# Editing a minibinder against an MPN domain-containing protein

Our target is an MPN domain-containing protein: MPSELSTTQVIVNPLVLISVVDHFNREGKIGNQKRVVGVLLGFWRAKGVLDVSNSFAVPFDEDDKDKSVWFLDHDYLENMYGMFKKLSPRERVVGWYHTGPKLCQNDIAINELIRRYCPNSVLVIIDAKPKYFGPPTEAYIAVEEVHDDGSPTSKTFEHVPSKVVLSNYANFFTKER

Our starting binder is: FEGYTVEQLRKFFRNVERDFWRLVREFQKKYPDNKGVKQTGDEVEMNLMDPKVMELYKQMLAAYRRQLAKLQ

Here is the predicted structure of the unmutated complex.
């Protein structure tokens, strides 16, 4: 997996933003103020250009005191991905999102889990409280740091440009009758 | 989405996409000089930092919610 072919631009469909904001607001109405975590679906539009066309939330929990303790509902993810593959076979898991508002300690570990589905996984932090200031999305990829003193390689997040684009996906859904 | 069939979701997403394009077209007609919505071929780039485009985004959210209510 050459790093030179890594994602250089992330294009996010407004459907993704809207569905995430709606879910976050619904969780807030029942008193849940924790970040929302989910899976990004999409495809590579061109070399380095990722098109994020849909998403679904995944049940997630993490310990407020011990950040190394977290839970992502794997069975829910597998079942939902199976359904979305039937719905739209051209879309694959391309990464994951959370509502942040910023990178968290656990995000590298969570990203490694998502890399089982997509080695070039992208993390997109989605602003669930949109205002006029600041971009609505912040995209990141994990890159390996090679240490010259023989230390084990480690991973950090590198920022990637992102923008919001409404695209015509009518041909992505399987036709019925 | 966990209680729905593939067919229910297909209809939902198609209806949402239709509504999104309708709202974008209405926005372009109402604000033809607004550069926060930039059309390139069959695609429209949306600058959500533009207050008029944020208004459009909120209309899209409302349309999404109306379709979600029909699904339930």
């Amino acid at each position: 997996m050459p790093s030179e072919l890594s994602t250089t631009q992330v294009i996010v469909n407004p459907l993704v933003l809207i569905s995430v904001v709606d879910h976050f607001n619904r969780e807030g109405k029942i008193g849940n103020q924790k970040r929302v975590v989910g899976v990004l679906l999409g495809f590579w539009r061109a070399k380095g250009v990722l098109d994020v066309s849909n998403s679904f939330a995944v049940p997630f929990d993490e310990d407020d005191k011990d950040k190394s303790v977290w839970f992502l509902d794997h069975d829910y993810l597998e079942n939902m991905y199976g359904m979305f593959k039937k719905l739209s076979p051209r879309e694959r898991v391309v990464g994951w999102y959370h509502t942040g508002p910023k990178l968290c300690q656990n995000d590298i570990a969570i990203n490694e889990l998502i890399r089982r589905y997509c080695p070039n996984s992208v993390l997109v932090i989605i602003d669930a409280k949109p205002k006029y200031f600041g971009p609505p999305t912040e995209a990141y990829i994990a890159v390996e740091e090679v240490h010259d003193d023989g230390s084990p390689t480690s991973k950090t997040f590198e920022h990637v440009p992102s923008k919001v684009v409404l695209s015509n996906y009518a041909n992505f859904f399987t036709k019925e009758r | 989405f966990e209680g729905y069939t593939v067919e229910q979701l297909r209809k939902f997403f198609r209806n949402v996409e239709r509504d999104f394009w309708r709202l974008v077209r209405e926005f372009q007609k109402k604000y033809p000089d607004n550069k926060g919505v930039k059309q390139t071929g069959d695609e429209v780039e949306m600058n959500l930092m533009d207050p008029k485009v944020m208004e459009l985004y909120k209309q899209m959210l409302a349309a999404y919610r109306r379709q979600l209510a029909k699904l339930q």

Every structure and outcome here is a computed prediction, with no experiment to confirm it.

## The first helix, the strand and the loops

Our first mutant, Met49Glu+Met54Phe, is predicted to be neutral for binding. In a binder loop, position 49 rests against the target's Gly134 as either methionine or glutamate. On the binder's second helix, Met54 touches target Pro130, and the phenylalanine ring reaches further, to Lys131 and Tyr132. The pair covers more surface with no evident benefit, so the starting design remains the running best.

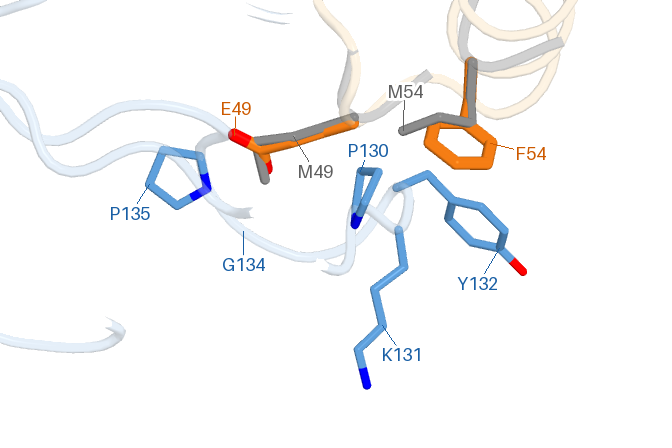
Met49Glu+Met54Phe near target Pro130, Lys131, Tyr132 and Gly134, with old side chains in gray, new ones in orange and target residues in blue. Only one of the repeated predictions is pictured each time, with dashes for its possible hydrogen bonds; a bond that most other predictions lack is treated as absent in the text.

Note that Glu2Leu+Glu43Ala is expected to leave the strength of the complex about unchanged. Near the binder's N-terminus, leucine keeps the contact with target Tyr76 and adds Asn79 and Met80. On the binder's strand, alanine gives up a salt bridge to target Arg45 and a hydrogen bond to Ser167. A gain may be cancelling a loss, or neither may matter much. We keep neither edit.

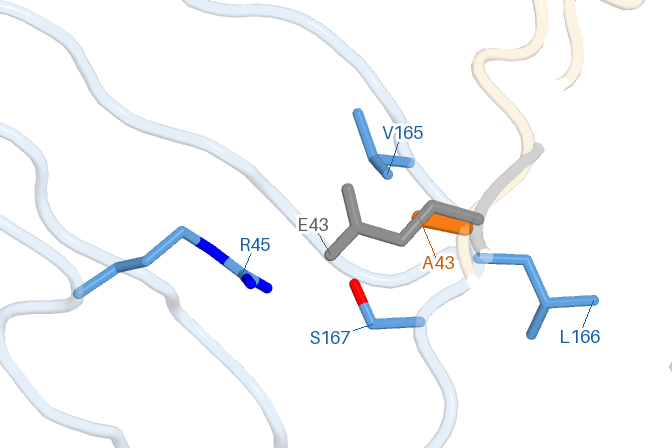
Glu43Ala beside target Arg45, Val165, Leu166 and Ser167.

As a variant of the running best, Val6Trp+Val16Phe is predicted to be a weaker binder. Both edits enlarge side chains on the first helix. Val6 lies against target Lys86 and Leu87, whereas tryptophan keeps only Leu87. Phe16 settles onto target Leu15, which valine only grazes, but the binder's Arg10 slips off Leu87. The added bulk may disturb how the helix sits, though we cannot say which edit is responsible, and we drop both.

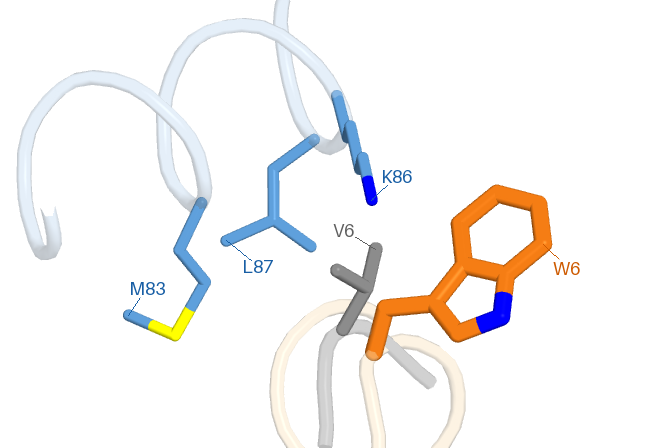
Val6Trp beside target Met83, Lys86 and Leu87.

If we introduce Glu7Pro+Phe13Tyr, what we see is tighter predicted binding. On the first helix, Phe13 nestles among target Leu15, Asn54, Phe84, Leu87 and Phe173. Tyrosine preserves that packing and adds a hydrogen bond to Asn54, a plausible match for a greasy pocket with a polar spot. Proline meets target Glu176, where Glu7 has no lasting partner, and it removes a negative charge near that acid. Either edit could be the cause, and both enter the running best.

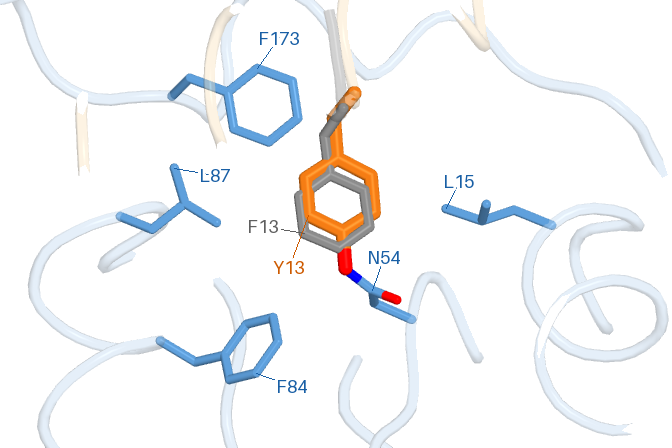
Phe13Tyr among target Leu15, Asn54, Phe84, Leu87 and Phe173.

Leu48Ala is computed to be unfavorable for binding. This binder loop position touches target Pro136 either way, but a methyl group offers much less nonpolar surface. The second helix also rearranges its contacts: among other shifts, binder Tyr57 leaves target Ile18, and binder Met60 trades Pro14 for Ile18. Leucine may be bracing this region, and we retain it.

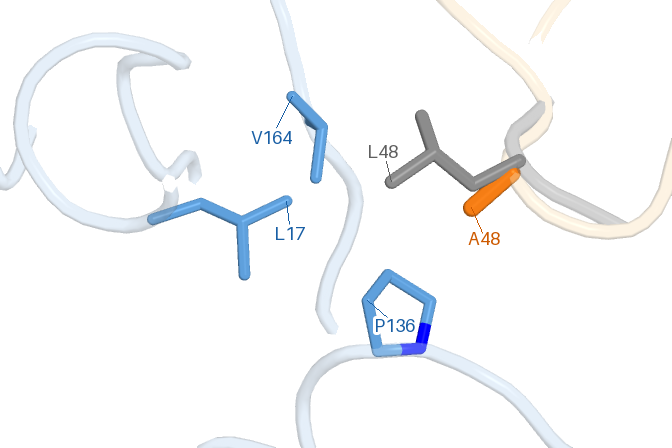
Leu48Ala near target Leu17, Pro136 and Val164.

## The second helix and the loop before it

We expect Arg65Met to leave the complex about as stable as before. Arg65, on the binder's second helix, forms a salt bridge with target Asp22, while uncharged methionine hardly reaches that residue. The bridge seems to contribute little, perhaps because water competes well for both charges. The running best keeps its arginine.

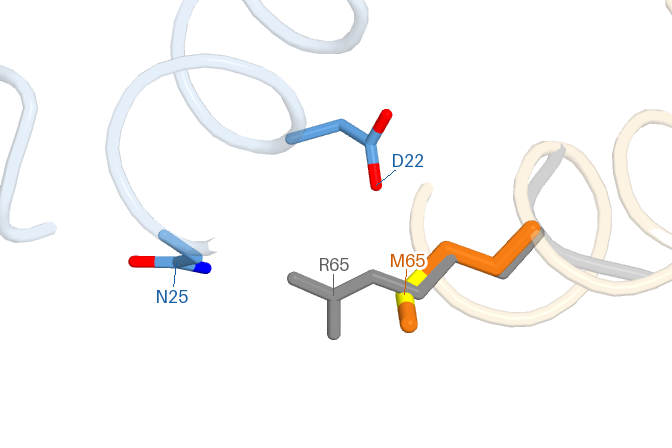
Arg65Met beside target Asp22 and Asn25.

Taken alone on the running best, Met49Glu gives an equally effective binder in the prediction. The loop methionine now touches target Tyr132 and Gly134, and glutamate holds on to Gly134 only. As with our first mutant, the position appears to tolerate a charge without profiting from it, so Met49 stays.

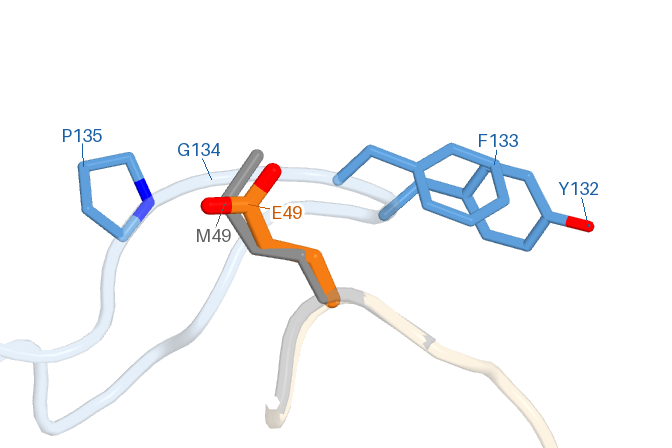
Met49Glu alongside target Tyr132, Phe133, Gly134 and Pro135.

If we introduce Leu68Lys, the modelled binding tightens. Leucine, late in the second helix, only brushes target Asp22 and Arg26. Lysine makes a salt bridge with Asp22 and lies against Arg26, despite their like charges. We can infer that a long, flexible side chain with a positive tip suits this charged patch, with the attraction outweighing the repulsion. Lys68 joins the running best.

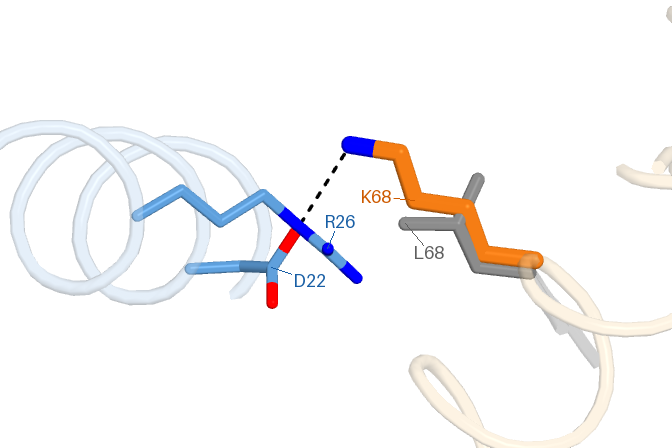
Leu68Lys beside target Asp22 and Arg26.

Met54Phe+Tyr57Phe is neutral for predicted binding. On the second helix, Phe54 again extends from target Pro130 to Lys131 and Tyr132. Phe57 covers target Leu17 and Ile18 just as tyrosine does, which suggests that the ring is enough for these nonpolar partners and the hydroxyl is dispensable. Neither edit goes forward.

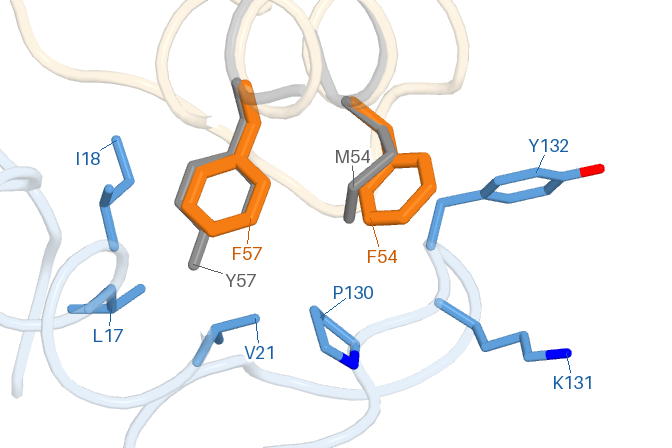
Met54Phe+Tyr57Phe with target Leu17, Ile18, Pro130, Lys131 and Tyr132.

## Along both helices

Note that Arg10Lys is expected to make little difference to the complex. On the first helix, either side chain leans on target Leu87, and lysine adds a hydrogen bond to the backbone of Thr174. Both offer a nonpolar stem and a positive end, which may be why they look interchangeable. We stay with Arg10.

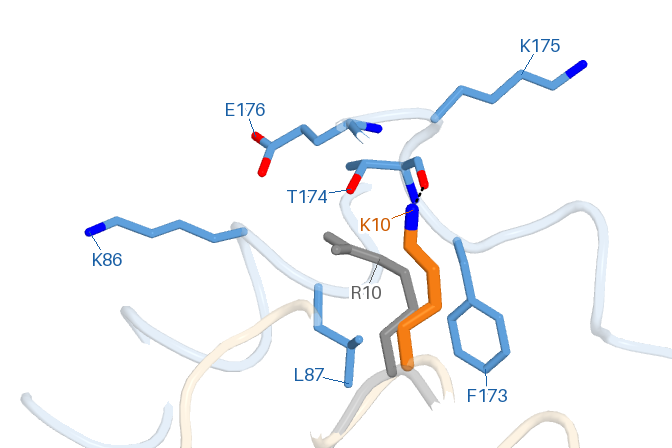
Arg10Lys near target Leu87, Phe173, Thr174 and Glu176.

As a variant of the running best, Met54Leu is modelled as an equally good binder. Leucine keeps target Pro130 and adds Lys131. Elsewhere, binder Arg10 picks up target Thr174, and binder Leu61 picks up Asp22. Once more, extra contact with this target loop brings no clear advantage, and we leave the edit behind.

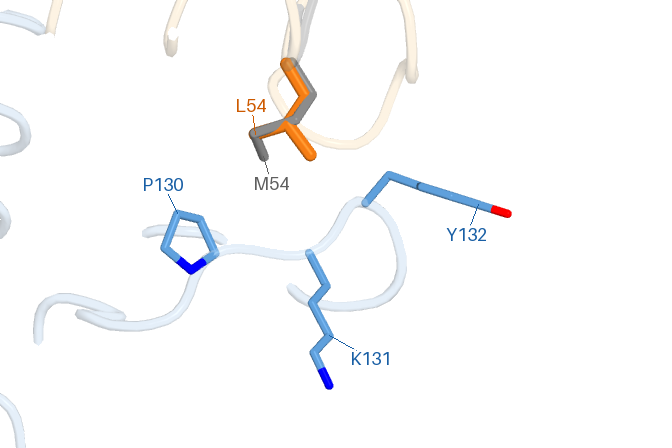
Met54Leu beside target Pro130, Lys131 and Tyr132.

If we introduce Val6Gln+Asp42His, predicted binding holds steady. Glutamine preserves valine's packing against target Lys86 and Leu87 and adds hydrogen bonds to the backbone of Met83 and Leu87. Just before the binder's strand, histidine loses the hydrogen bond from Asp42 to target Asn171 and only skims Leu166 through Asn168. These polar changes may offset one another, and the running best is unchanged.

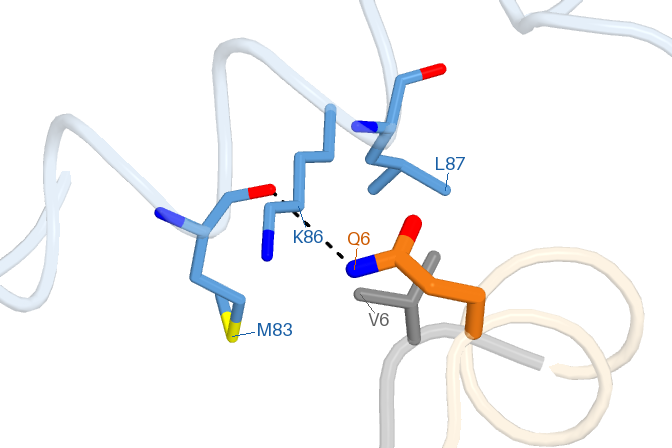
Val6Gln beside target Met83, Lys86 and Leu87.

## The strand pairing and the surface around target Ile18

Val44Gln is predicted to be unfavorable for binding. Either residue pairs its backbone with that of target Leu166, so the direct contact does not explain the result. Binder Glu43 loses its hydrogen bond to target Ser167, but that also happens in the previous, neutral mutant. A likelier reason is that valine, branched at its beta carbon, favors a strand shape more than glutamine does. We keep valine.

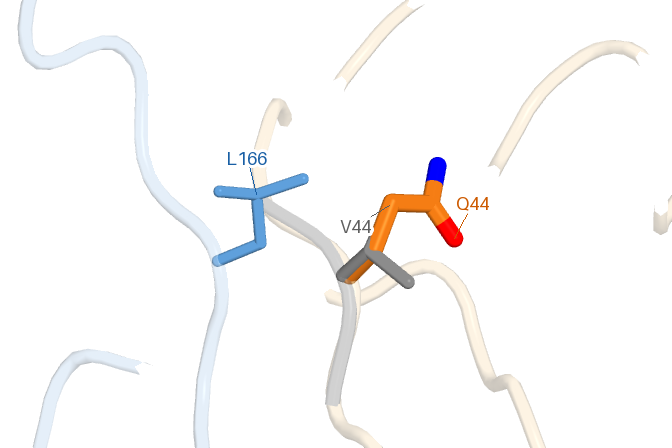
Val44Gln opposite target Leu166.

We expect Met60Ile+Tyr64Trp to weaken the complex. On the second helix, position 60 moves from target Pro14 to Ile18, while tryptophan meets the same Leu15, Ile18, Ser19 and Asp22 as tyrosine. Binder Tyr13 and Glu17 gain contacts, but binder Phe20 comes away from target Ile18, and Lys68 stops packing against target Arg26. The larger ring may crowd its neighbors, or isoleucine may suit the helix less well. We cannot separate the two, and discard both.

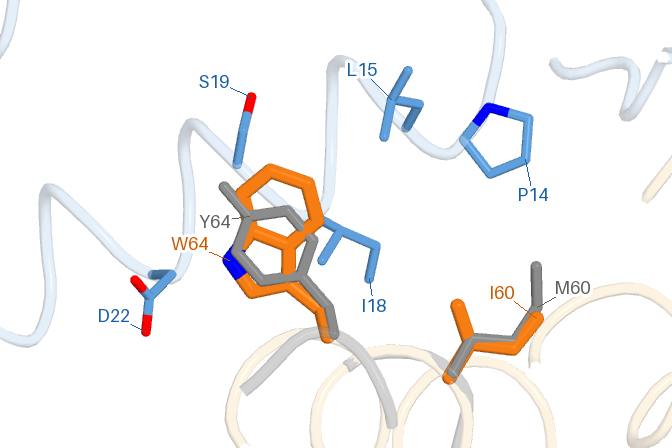
Met60Ile+Tyr64Trp against target Pro14, Leu15, Ile18, Ser19 and Asp22.

Built on the running best, Val44Phe+Asp50Leu is a weaker binder by prediction. The backbone bond from position 44 to target Leu166 survives, and loop position 50 has no lasting target contact as either residue. Further off, binder Met60 shifts from target Pro14 to Ile18. The cost may therefore lie in the binder's own shape. That fits a preference for valine at 44, though losing Asp50 could also matter, and neither edit is kept.

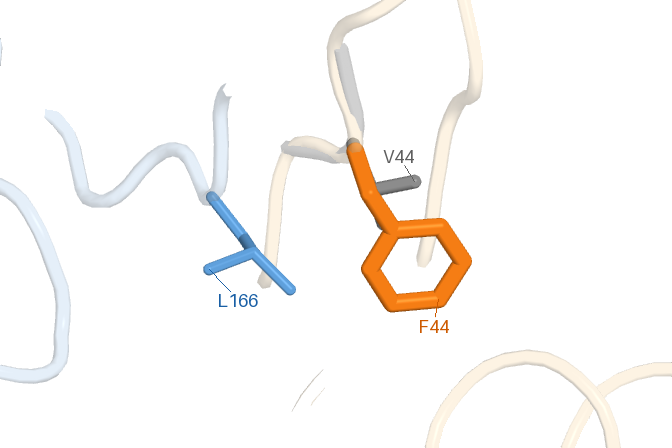
Val44Phe opposite target Leu166.

## The edges of the interface

If we introduce Glu2Pro, what we see is tighter computed binding. Glu2, in the binder's N-terminal loop, touches target Tyr76, whereas proline has no stable contact at all. The gains appear along the first helix: binder Tyr13 adds packing and a backbone hydrogen bond with target Tyr169, and binder Glu17 meets Asn168. Proline may restrain the terminus and help seat the helix, since leucine, which also removes the charge, brings no gain in its paired mutant. We carry Pro2 forward.

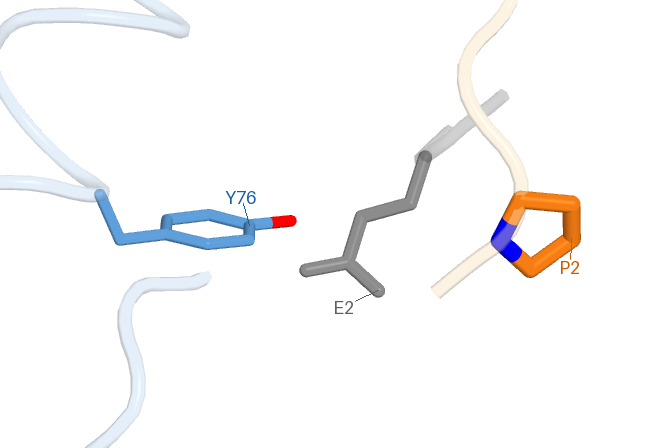
Glu2Pro near target Tyr76.

Met54Val is neutral for binding, as modelled. The shorter side chain lets go of target Pro130, again suggesting that position 54 carries little weight. Several contacts from binder Tyr13 and Glu17 to target Tyr169 also fade, while binder Glu43 regains its bond to Ser167, so we should be wary of crediting Tyr169 for the previous gain. Met54 stays.

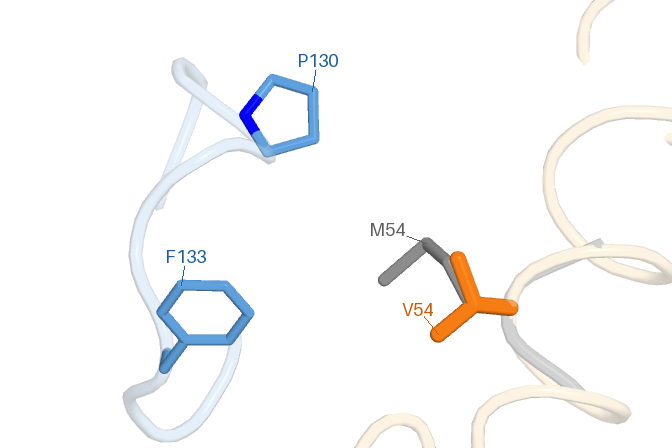
Met54Val near target Pro130 and Phe133.

## The interface as a whole

The best design overall carries Glu2Pro+Glu7Pro+Phe13Tyr+Leu68Lys. It is predicted to bind far better than the start, and its interface is modelled with confidence. In this structure, binder Arg10 forms a salt bridge with target Glu176, while the Pro7 contact and the hydrogen bond from Tyr13 to target Asn54 no longer appear.

Its sequence is: FPGYTVPQLRKFYRNVERDFWRLVREFQKKYPDNKGVKQTGDEVEMNLMDPKVMELYKQMLAAYRRQKAKLQ

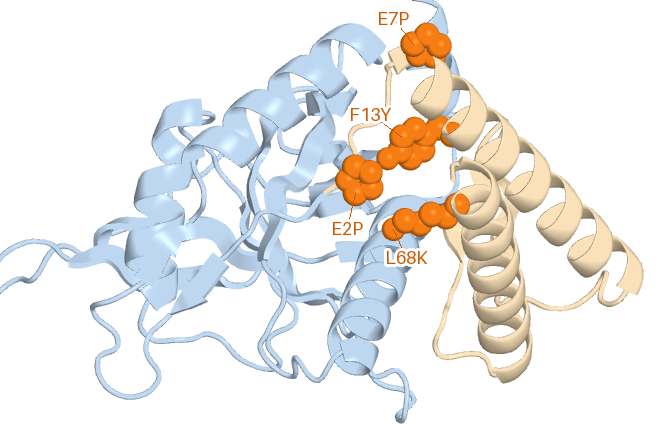
The final complex, with the target in pale blue, the binder in pale orange and side chains that differ from the start as orange spheres.

So what does this target want? On the binder's first helix, the predictions favor an aromatic residue at 13, among target Leu15, Phe84, Leu87 and Phe173, with tyrosine there and proline at 7 succeeding as a pair. They also favor proline at 2. They favor a strand paired with target Val164 and Leu166, with valine at binder position 44 and a substantial nonpolar side chain at 48 against target Pro136. On the second helix, they favor an aromatic ring at 57, Met60 and Tyr64 over target Ile18, and lysine at 68 facing target Asp22. Binder Glu17, Phe20, Trp21, Glu45 and Met46 also line the interface, but no mutant tests them.

Binder positions 10, 49, 54 and 65 accept the substitutions tried with little predicted effect. The predictions discourage trimming Leu48 to alanine, replacing Val44, and the paired edits that bring bulkier rings to positions 6 and 16 or to 64.